Target: antibiotic biosynthesis monooxygenase from Comamonadaceae, with sequence MSLESTIKKLALITGKPHGGQALREALQTLETKTRNEPGCQAFTFFQALSNPDAFALVETFSNQAALDLHMREPHTQAFFALQLVADVQVVGIVG

Starting antibody Fv, numbered sequentially along each chain: VH: EVQLVESGGGLVQPGGSLRLSCAASGFTFSDYEMSWVRQAPGKGPEWVANILNDGSEIHYVDSVKGRFTISRDNAKNSLYLQMNSLRAEDTAVYYCARLGYMFDEDSYWGQGTLVTVSS VL: DIQMTQSPSSLSASVGDRVTVTCRASEFIFPGLNWYQQKPGKAPKVLIYAAKNLKSGVPSRFSGSGSGTDFTLTISSLQPEDFATYYCQQSFGPGFTFGQGTKLEIK

Predicted complex (target, then binder):
Amino acid sequence: MSLESTIKKLALITGKPHGGQALREALQTLETKTRNEPGCQAFTFFQALSNPDAFALVETFSNQAALDLHMREPHTQAFFALQLVADVQVVGIVG
Amino acid sequence: EVQLVESGGGLVQPGGSLRLSCAASGFTFSDYEMSWVRQAPGKGPEWVANILNDGSEIHYVDSVKGRFTISRDNAKNSLYLQMNSLRAEDTAVYYCARLGYMFDEDSYWGQGTLVTVSS
Amino acid sequence: DIQMTQSPSSLSASVGDRVTVTCRASEFIFPGLNWYQQKPGKAPKVLIYAAKNLKSGVPSRFSGSGSGTDFTLTISSLQPEDFATYYCQQSFGPGFTFGQGTKLEIK
Repeated sequence: MSLESTIKKLALITGKPHGGQALREALQTLETKTRNEPGCQAFTFFQALSNPDAFALVETFSNQAALDLHMREPHTQAFFALQLVADVQVVGIVG
Repeated sequence: EVQLVESGGGLVQPGGSLRLSCAASGFTFSDYEMSWVRQAPGKGPEWVANILNDGSEIHYVDSVKGRFTISRDNAKNSLYLQMNSLRAEDTAVYYCARLGYMFDEDSYWGQGTLVTVSS
Repeated sequence: DIQMTQSPSSLSASVGDRVTVTCRASEFIFPGLNWYQQKPGKAPKVLIYAAKNLKSGVPSRFSGSGSGTDFTLTISSLQPEDFATYYCQQSFGPGFTFGQGTKLEIK
């Protein structure tokens, strides 16, 4: 491959204290709805074994415009509006 | 390197028209949505319009709806802003921009092109 | 439309001072908040994205904090090159609404 257009990210998501179950359920909804987006190629949450309030997201979108559109989706905005998240840290997975 | 070069600014009378162009290079233009942002003298930036990478979605700030048309030509790596029915309050430096959403650290702006609307 | 209100509109400080600029959104936007620096004759440039994340290459004296609707940019030890106008900008959507700016002048 001489040019990579897909966007691959790892996000580290920390929930507010004592909200791990509510956050887990909200993330499950977000995961399901995001996977239906035409530009989403992968979108999977993992929960930390030793901290139920900590999650990782591995995501792949077809290009930057698809990821930007995902950020504007009603299901994405509804997730953040629940105010269950204390912190998000995002790193690129780019070769 | 990412480069955005605007052109087409100038002096125009109220009610007149101008077409701005932006030449993009250094990235896969057709993978990104693009914006026009303007900055009036002594004021902060004001987002004007954006267009999705394939042109399928377009949004405008209310003050320019019906007067301005954003468009793009992905074969030419070019972004355009057709400005009609210009008013004095449209006087500003107009920037072509690739703005980062949420967790995207990358935002790129051109150097801008001045539009002056004056009698 | 999401409105962004910055405070203060201007401030003067000395080299070495700790300075703080605040930004309030008219509705919930966390984490979609950027901080920009703009020097005369130049386009704005990003310092902080997603409320707290320092853009690569930006000095560590810059930091962002806040959640929900209230956000803060802090410069821990002001340097001569930091005089500029600072803008917050929501990147949550729709649009990319900017604050009116905070002009930072060096005494």

All structures and outcomes here are computed predictions, and none has been confirmed by experiment.

## Variant 1

Q: What do heavy-chain D31R and E33Y do to the starting antibody?

A: Predicted binding is much weaker. Position 31 loses its backbone hydrogen bond with target A65. Y33 avoids the like-charge pairing with target D68 but gives up a salt bridge to target R72, which heavy-chain E57 engages instead. Either loss could matter.

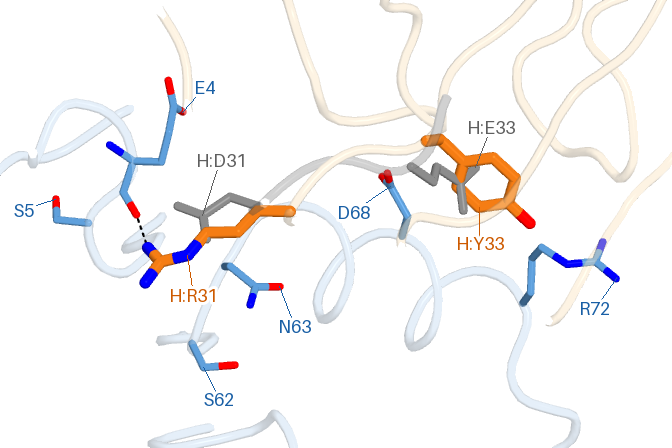
Heavy-chain D31R and E33Y near target N63, D68 and R72, with old side chains gray, new ones orange and target residues blue. Throughout, dashed lines are the polar contacts of just the one model drawn; some don't hold up in repeat predictions, and the text doesn't count them.

## Variant 2

Q: How do heavy-chain D104L and light-chain F28M fare?

A: They are predicted to weaken binding. L104 reaches target L67, but M28 keeps only Q83 of the target F80, A81 and Q83 patch, which may prefer a broad ring.

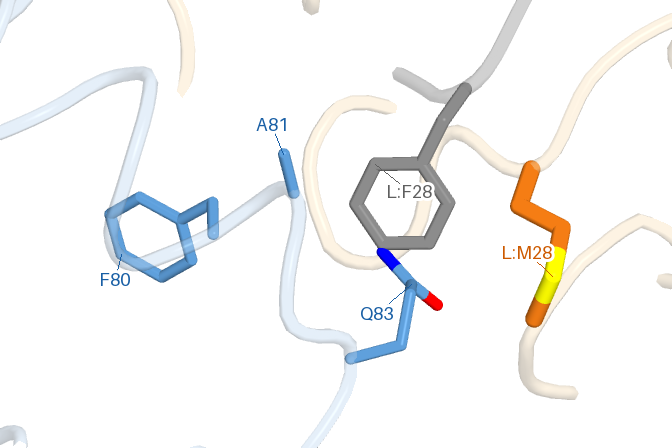
Light-chain F28M beside target F80, A81 and Q83.

## Variant 3

Q: What follows from heavy-chain L52I and Y101W?

A: Predicted binding is about the same, and neither is kept. Position 52 still grazes target R72, while tryptophan covers target D68, M71 and R72 much as tyrosine does.

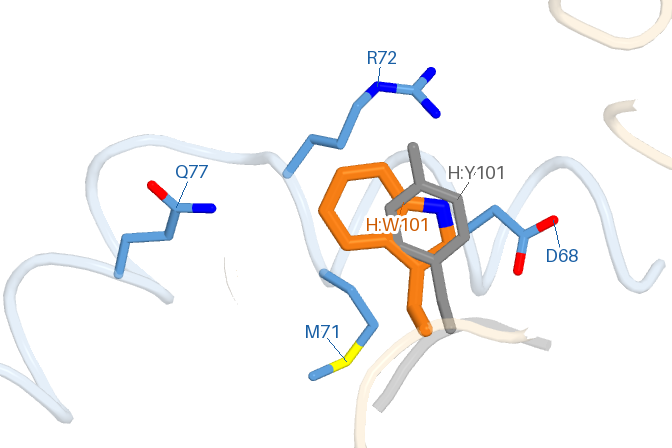
Heavy-chain Y101W with target D68, M71 and R72.

## Variant 4

Q: What happens with heavy-chain T28W, Y32N, Y101K and F103I together?

A: Predicted binding hardly changes, so the parent sequence stays. W28 reaches the target's N-terminus, N32 still meets target Q64, and heavy-chain R98 gains a salt bridge to target D68. However, K101 brings positive charge near target R72, and I103 loses target F80 and V88. Gains and losses may cancel.

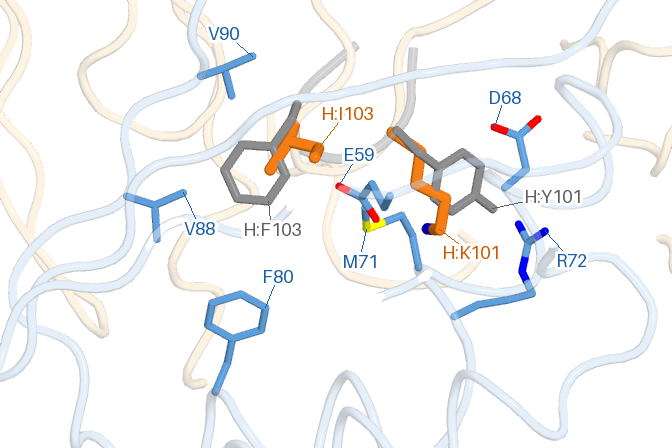
Heavy-chain F103I and Y101K among target M71, R72, F80 and V88.

## Variant 5

Q: What is the effect of heavy-chain N50W and D104S?

A: They are predicted to strengthen binding, and both enter the parent sequence. W50 lies against target R72, which asparagine only brushes, and aromatic rings generally pair well with arginine. S104 remains marginal to target Q64, though removing its charge could also contribute.

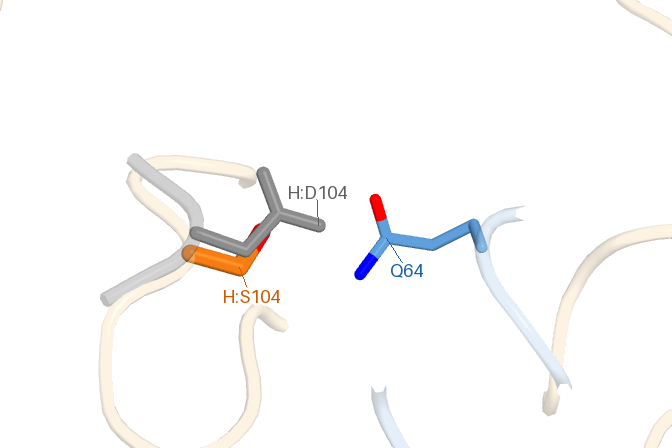
Heavy-chain D104S near target Q64.

## Variant 6

Q: How does the antibody respond to heavy-chain E33Q, M102Y and F103V with light-chain K52N?

A: Predicted binding is far weaker, and the antibody docks differently. Q33 and N52 lose the salt bridges to target R72 and D87, respectively. Y102 still meets target M71 and F80, but the smaller V103 leaves target F80, V88 and V90. No single mutation can be blamed.

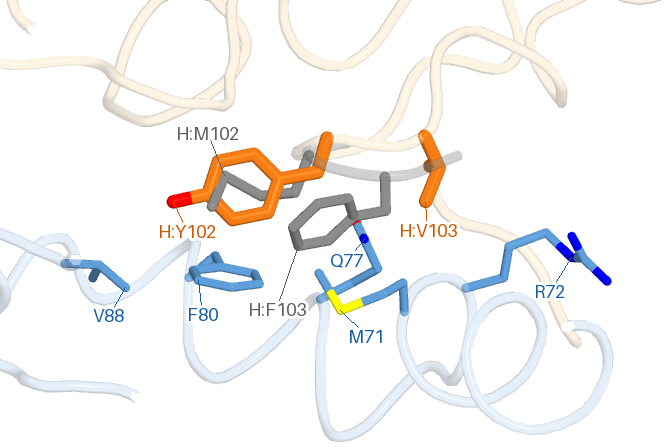
Heavy-chain F103V and M102Y near target M71 and F80, with the old binder laid onto the new pose.

## Variant 7

Q: What do heavy-chain Y32E and Y101L change?

A: They are predicted to weaken binding greatly. E32 keeps target Q64 but sits near target D68, probably causing repulsion. L101 retains target D68 while losing M71, R72 and a hydrogen bond to Q77.

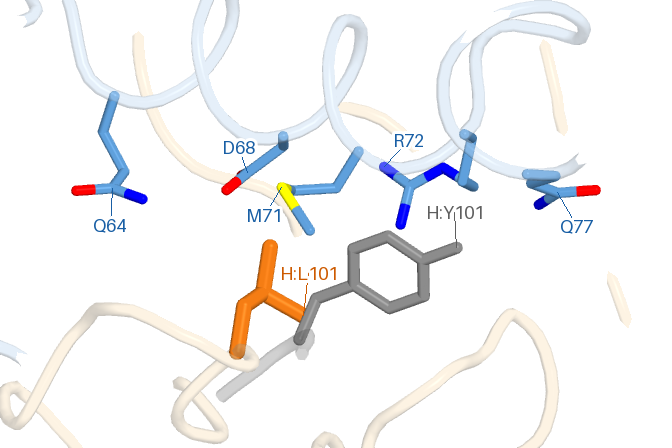
Heavy-chain Y101L with target D68, M71, R72 and Q77.

## Variant 8

Q: What comes of heavy-chain N53P and light-chain F92A?

A: Predicted binding is weaker. P53 loses target A65, and A92 no longer reaches target Q77. Heavy-chain D31 also loses its hydrogen bonds to target N63 and A65, perhaps because proline disturbs the neighbouring loops.

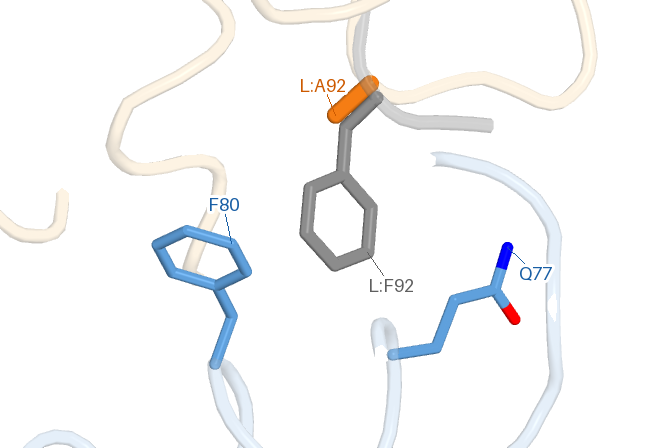
Light-chain F92A beside target Q77 and F80.

## Variant 9

Q: How do heavy-chain L52Y and light-chain N53H compare with the parent sequence?

A: Predicted binding is stronger, and both are carried forward. Y52 keeps target L69 and adds contact with target A65, including a hydrogen bond to its backbone. H53 hydrogen-bonds to the backbone of target V88 and rests against Q89. Either polar ring could explain the gain.

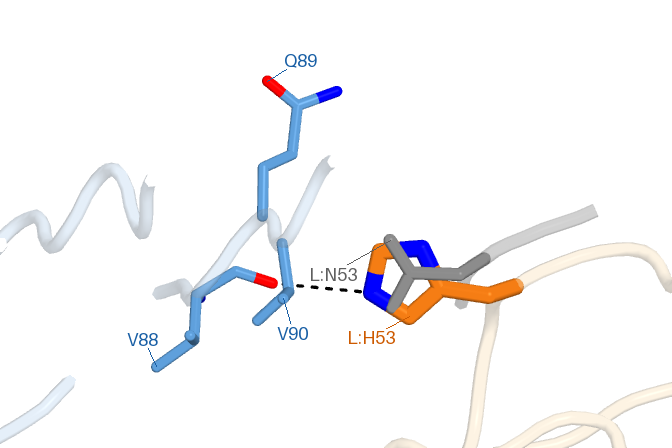
Light-chain N53H along target V88, Q89 and V90.

## Variant 10

Q: What results from heavy-chain N53D with light-chain P31L, H53N and G95T?

A: The set is predicted to strengthen binding, and all four join the parent sequence. Heavy-chain D53 adds a hydrogen bond to target N63, while target R72 gains a salt bridge from heavy-chain E57 and a hydrogen bond from heavy-chain Y101, which releases target Q77.

Light-chain L31 leaves target F80 as light-chain F30 takes it up. Light-chain N53 and T95 make no lasting contact, so the histidine appears dispensable here.

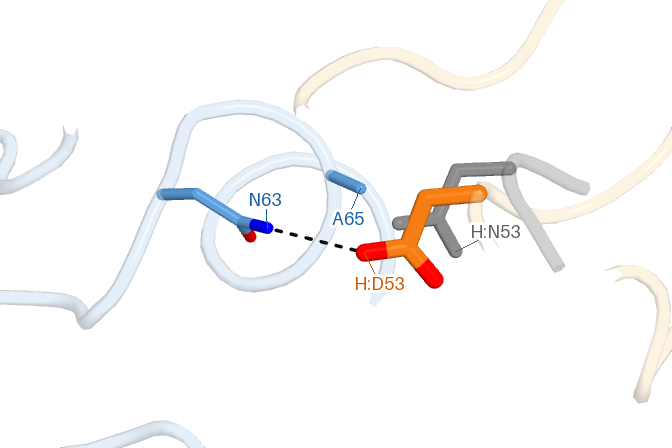
Heavy-chain N53D beside target N63 and A65.

## Variant 11

Q: What do heavy-chain S30E and light-chain F92V do?

A: Predicted binding is much weaker. V92 loses target F80 and Q77, including a backbone hydrogen bond, and heavy-chain M102 also leaves target F80. Position 30 has little contact to lose, so the missing ring is the likelier cause, although the added charge may matter.

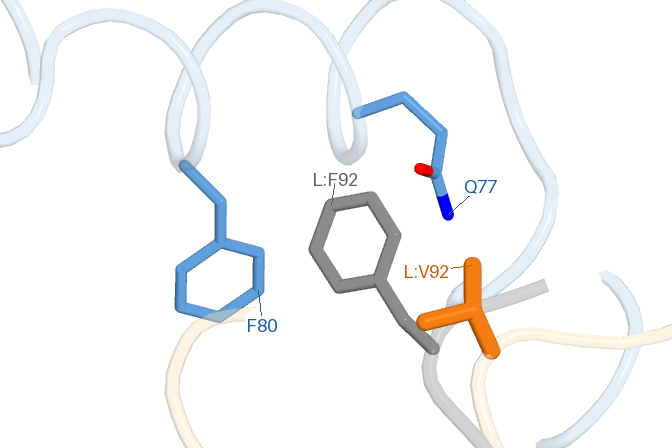
Light-chain F92V near target Q77 and F80.

## Variant 12

Q: What if heavy-chain W50N and Y52L restore the starting residues?

A: The pair is predicted to weaken binding. N50 only skims target R72, and L52 holds target L69 without A65. This fits the idea that large rings cover this helix better.

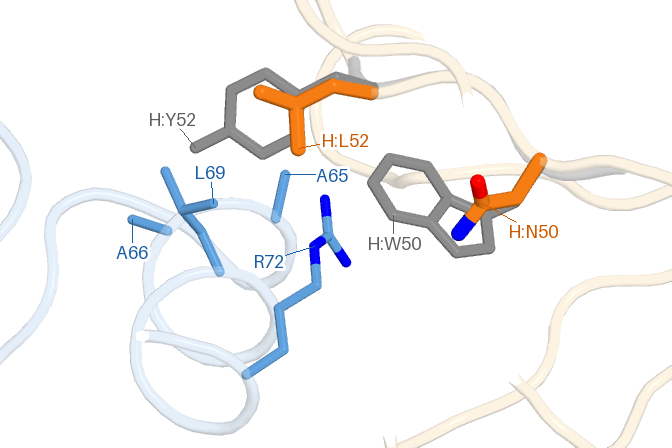
Heavy-chain Y52L and W50N with target A65, L69 and R72.

## Variant 13

Q: How do heavy-chain D31E and light-chain F92M turn out?

A: Predicted binding is far weaker, and the antibody shifts. The longer E31 hydrogen-bonds to target N63 but loses the bonds to target S5 and A65. M92 loses target F80 and scarcely reaches Q77. Preserving charge and hydrophobicity appears insufficient when the shapes change.

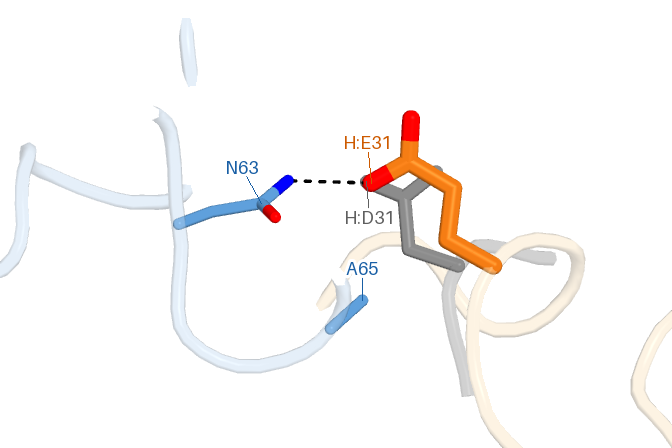
Heavy-chain D31E near target N63 and A65, with the old binder laid onto the new pose.

## Variant 14

Q: What is the effect of heavy-chain Y32L and light-chain L31A?

A: They are predicted to weaken binding sharply. Their own contacts do not explain it, since L32 keeps target Q64 and A31 meets target V88. The cost may be indirect: light-chain F30 loses target A86 and D87, and light-chain F92 loses its backbone hydrogen bond to target Q77.

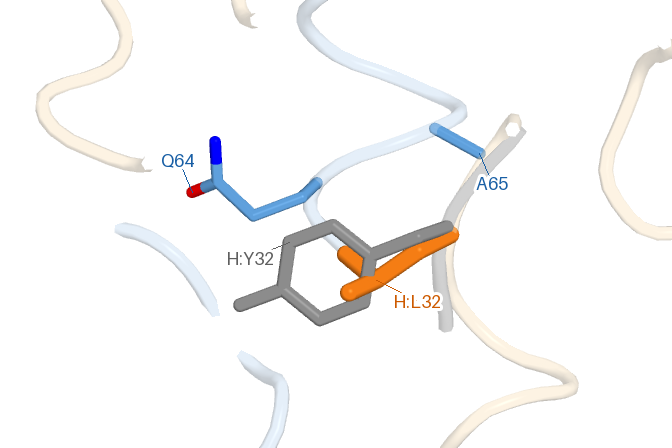
Heavy-chain Y32L beside target Q64 and A65.

## Variant 15

Q: What happens with the reversions heavy-chain W50N and light-chain T95G?

A: Predicted binding is much weaker. N50 loses target R72, and heavy-chain Y52 moves onto that arginine, abandoning target A65 and L69. This again suggests that W50 matters. Position 95 has no stable contact either way, though glycine might loosen its loop.

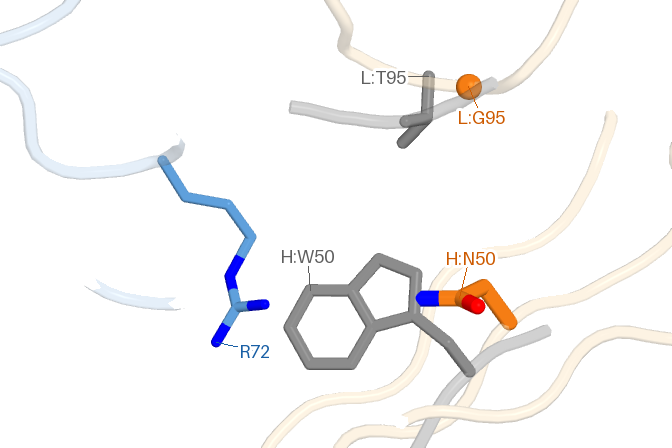
Heavy-chain W50N and light-chain T95G with target R72.

## Variant 16

Q: What do heavy-chain S30R and Y101L produce?

A: Predicted binding is essentially unchanged, and neither is adopted. R30 stays marginal to target N63. L101 loses the hydrogen bond to target R72 but, unlike in variant 7, still covers target D68, M71 and R72. That earlier decline may therefore reflect heavy-chain Y32E or the different parent sequence.

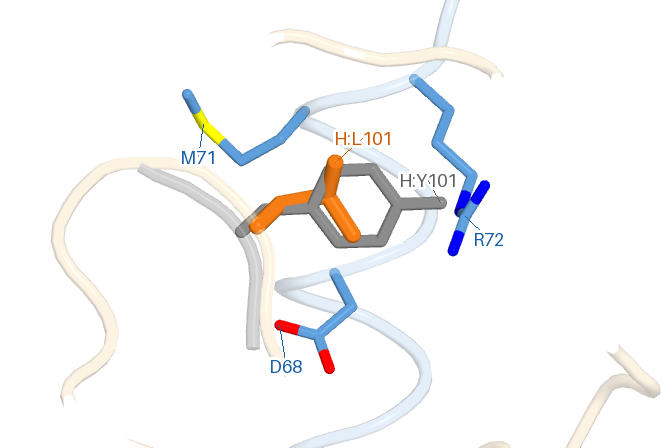
Heavy-chain Y101L against target D68, M71 and R72.

## What the predictions favor

Variant 10 is the best overall, with far stronger predicted binding than the start. It carries heavy-chain N50W, L52Y, N53D and D104S, plus light-chain P31L and G95T.

Final sequence: VH: EVQLVESGGGLVQPGGSLRLSCAASGFTFSDYEMSWVRQAPGKGPEWVAWIYDDGSEIHYVDSVKGRFTISRDNAKNSLYLQMNSLRAEDTAVYYCARLGYMFSEDSYWGQGTLVTVSS VL: DIQMTQSPSSLSASVGDRVTVTCRASEFIFLGLNWYQQKPGKAPKVLIYAAKNLKSGVPSRFSGSGSGTDFTLTISSLQPEDFATYYCQQSFGPTFTFGQGTKLEIK

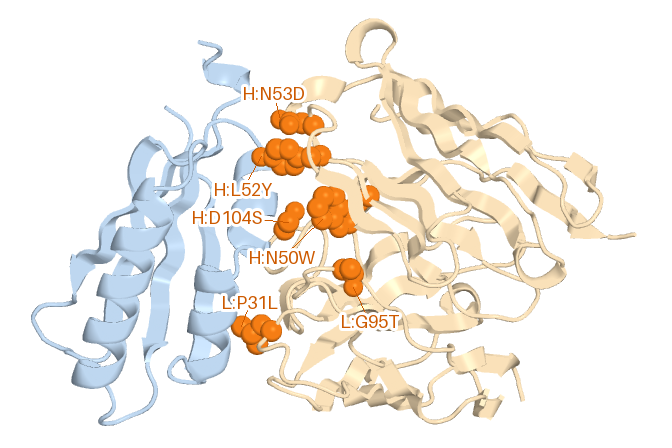
The final complex, with the target pale blue, the binder pale orange and side chains that differ from the start as orange spheres.

Along target N63 to R72, the predictions favor aromatic rings mixed with acidic side chains. Heavy-chain W50 and Y101 lie against target R72, heavy-chain E33 and E57 pair with its charge, and heavy-chain Y52 covers target A65 and L69. Short acidic residues at heavy-chain 31 and 53 supply hydrogen bonds around target S5, N63 and A65.

Around target M71, F80 and V88, they favor large hydrophobic side chains: heavy-chain M102 and F103, and light-chain F28, F30 and F92. Light-chain K52 borders this patch with a salt bridge to target D87.

Heavy-chain 101 appears tolerant when contact with target M71 and R72 survives. Because mutations come in groups, individual roles remain inferences, but the predictions argue against removing the rings at heavy-chain 50 or light-chain 28 and 92, replacing heavy-chain D31 or E33, or placing an acid at heavy-chain 32 near target D68.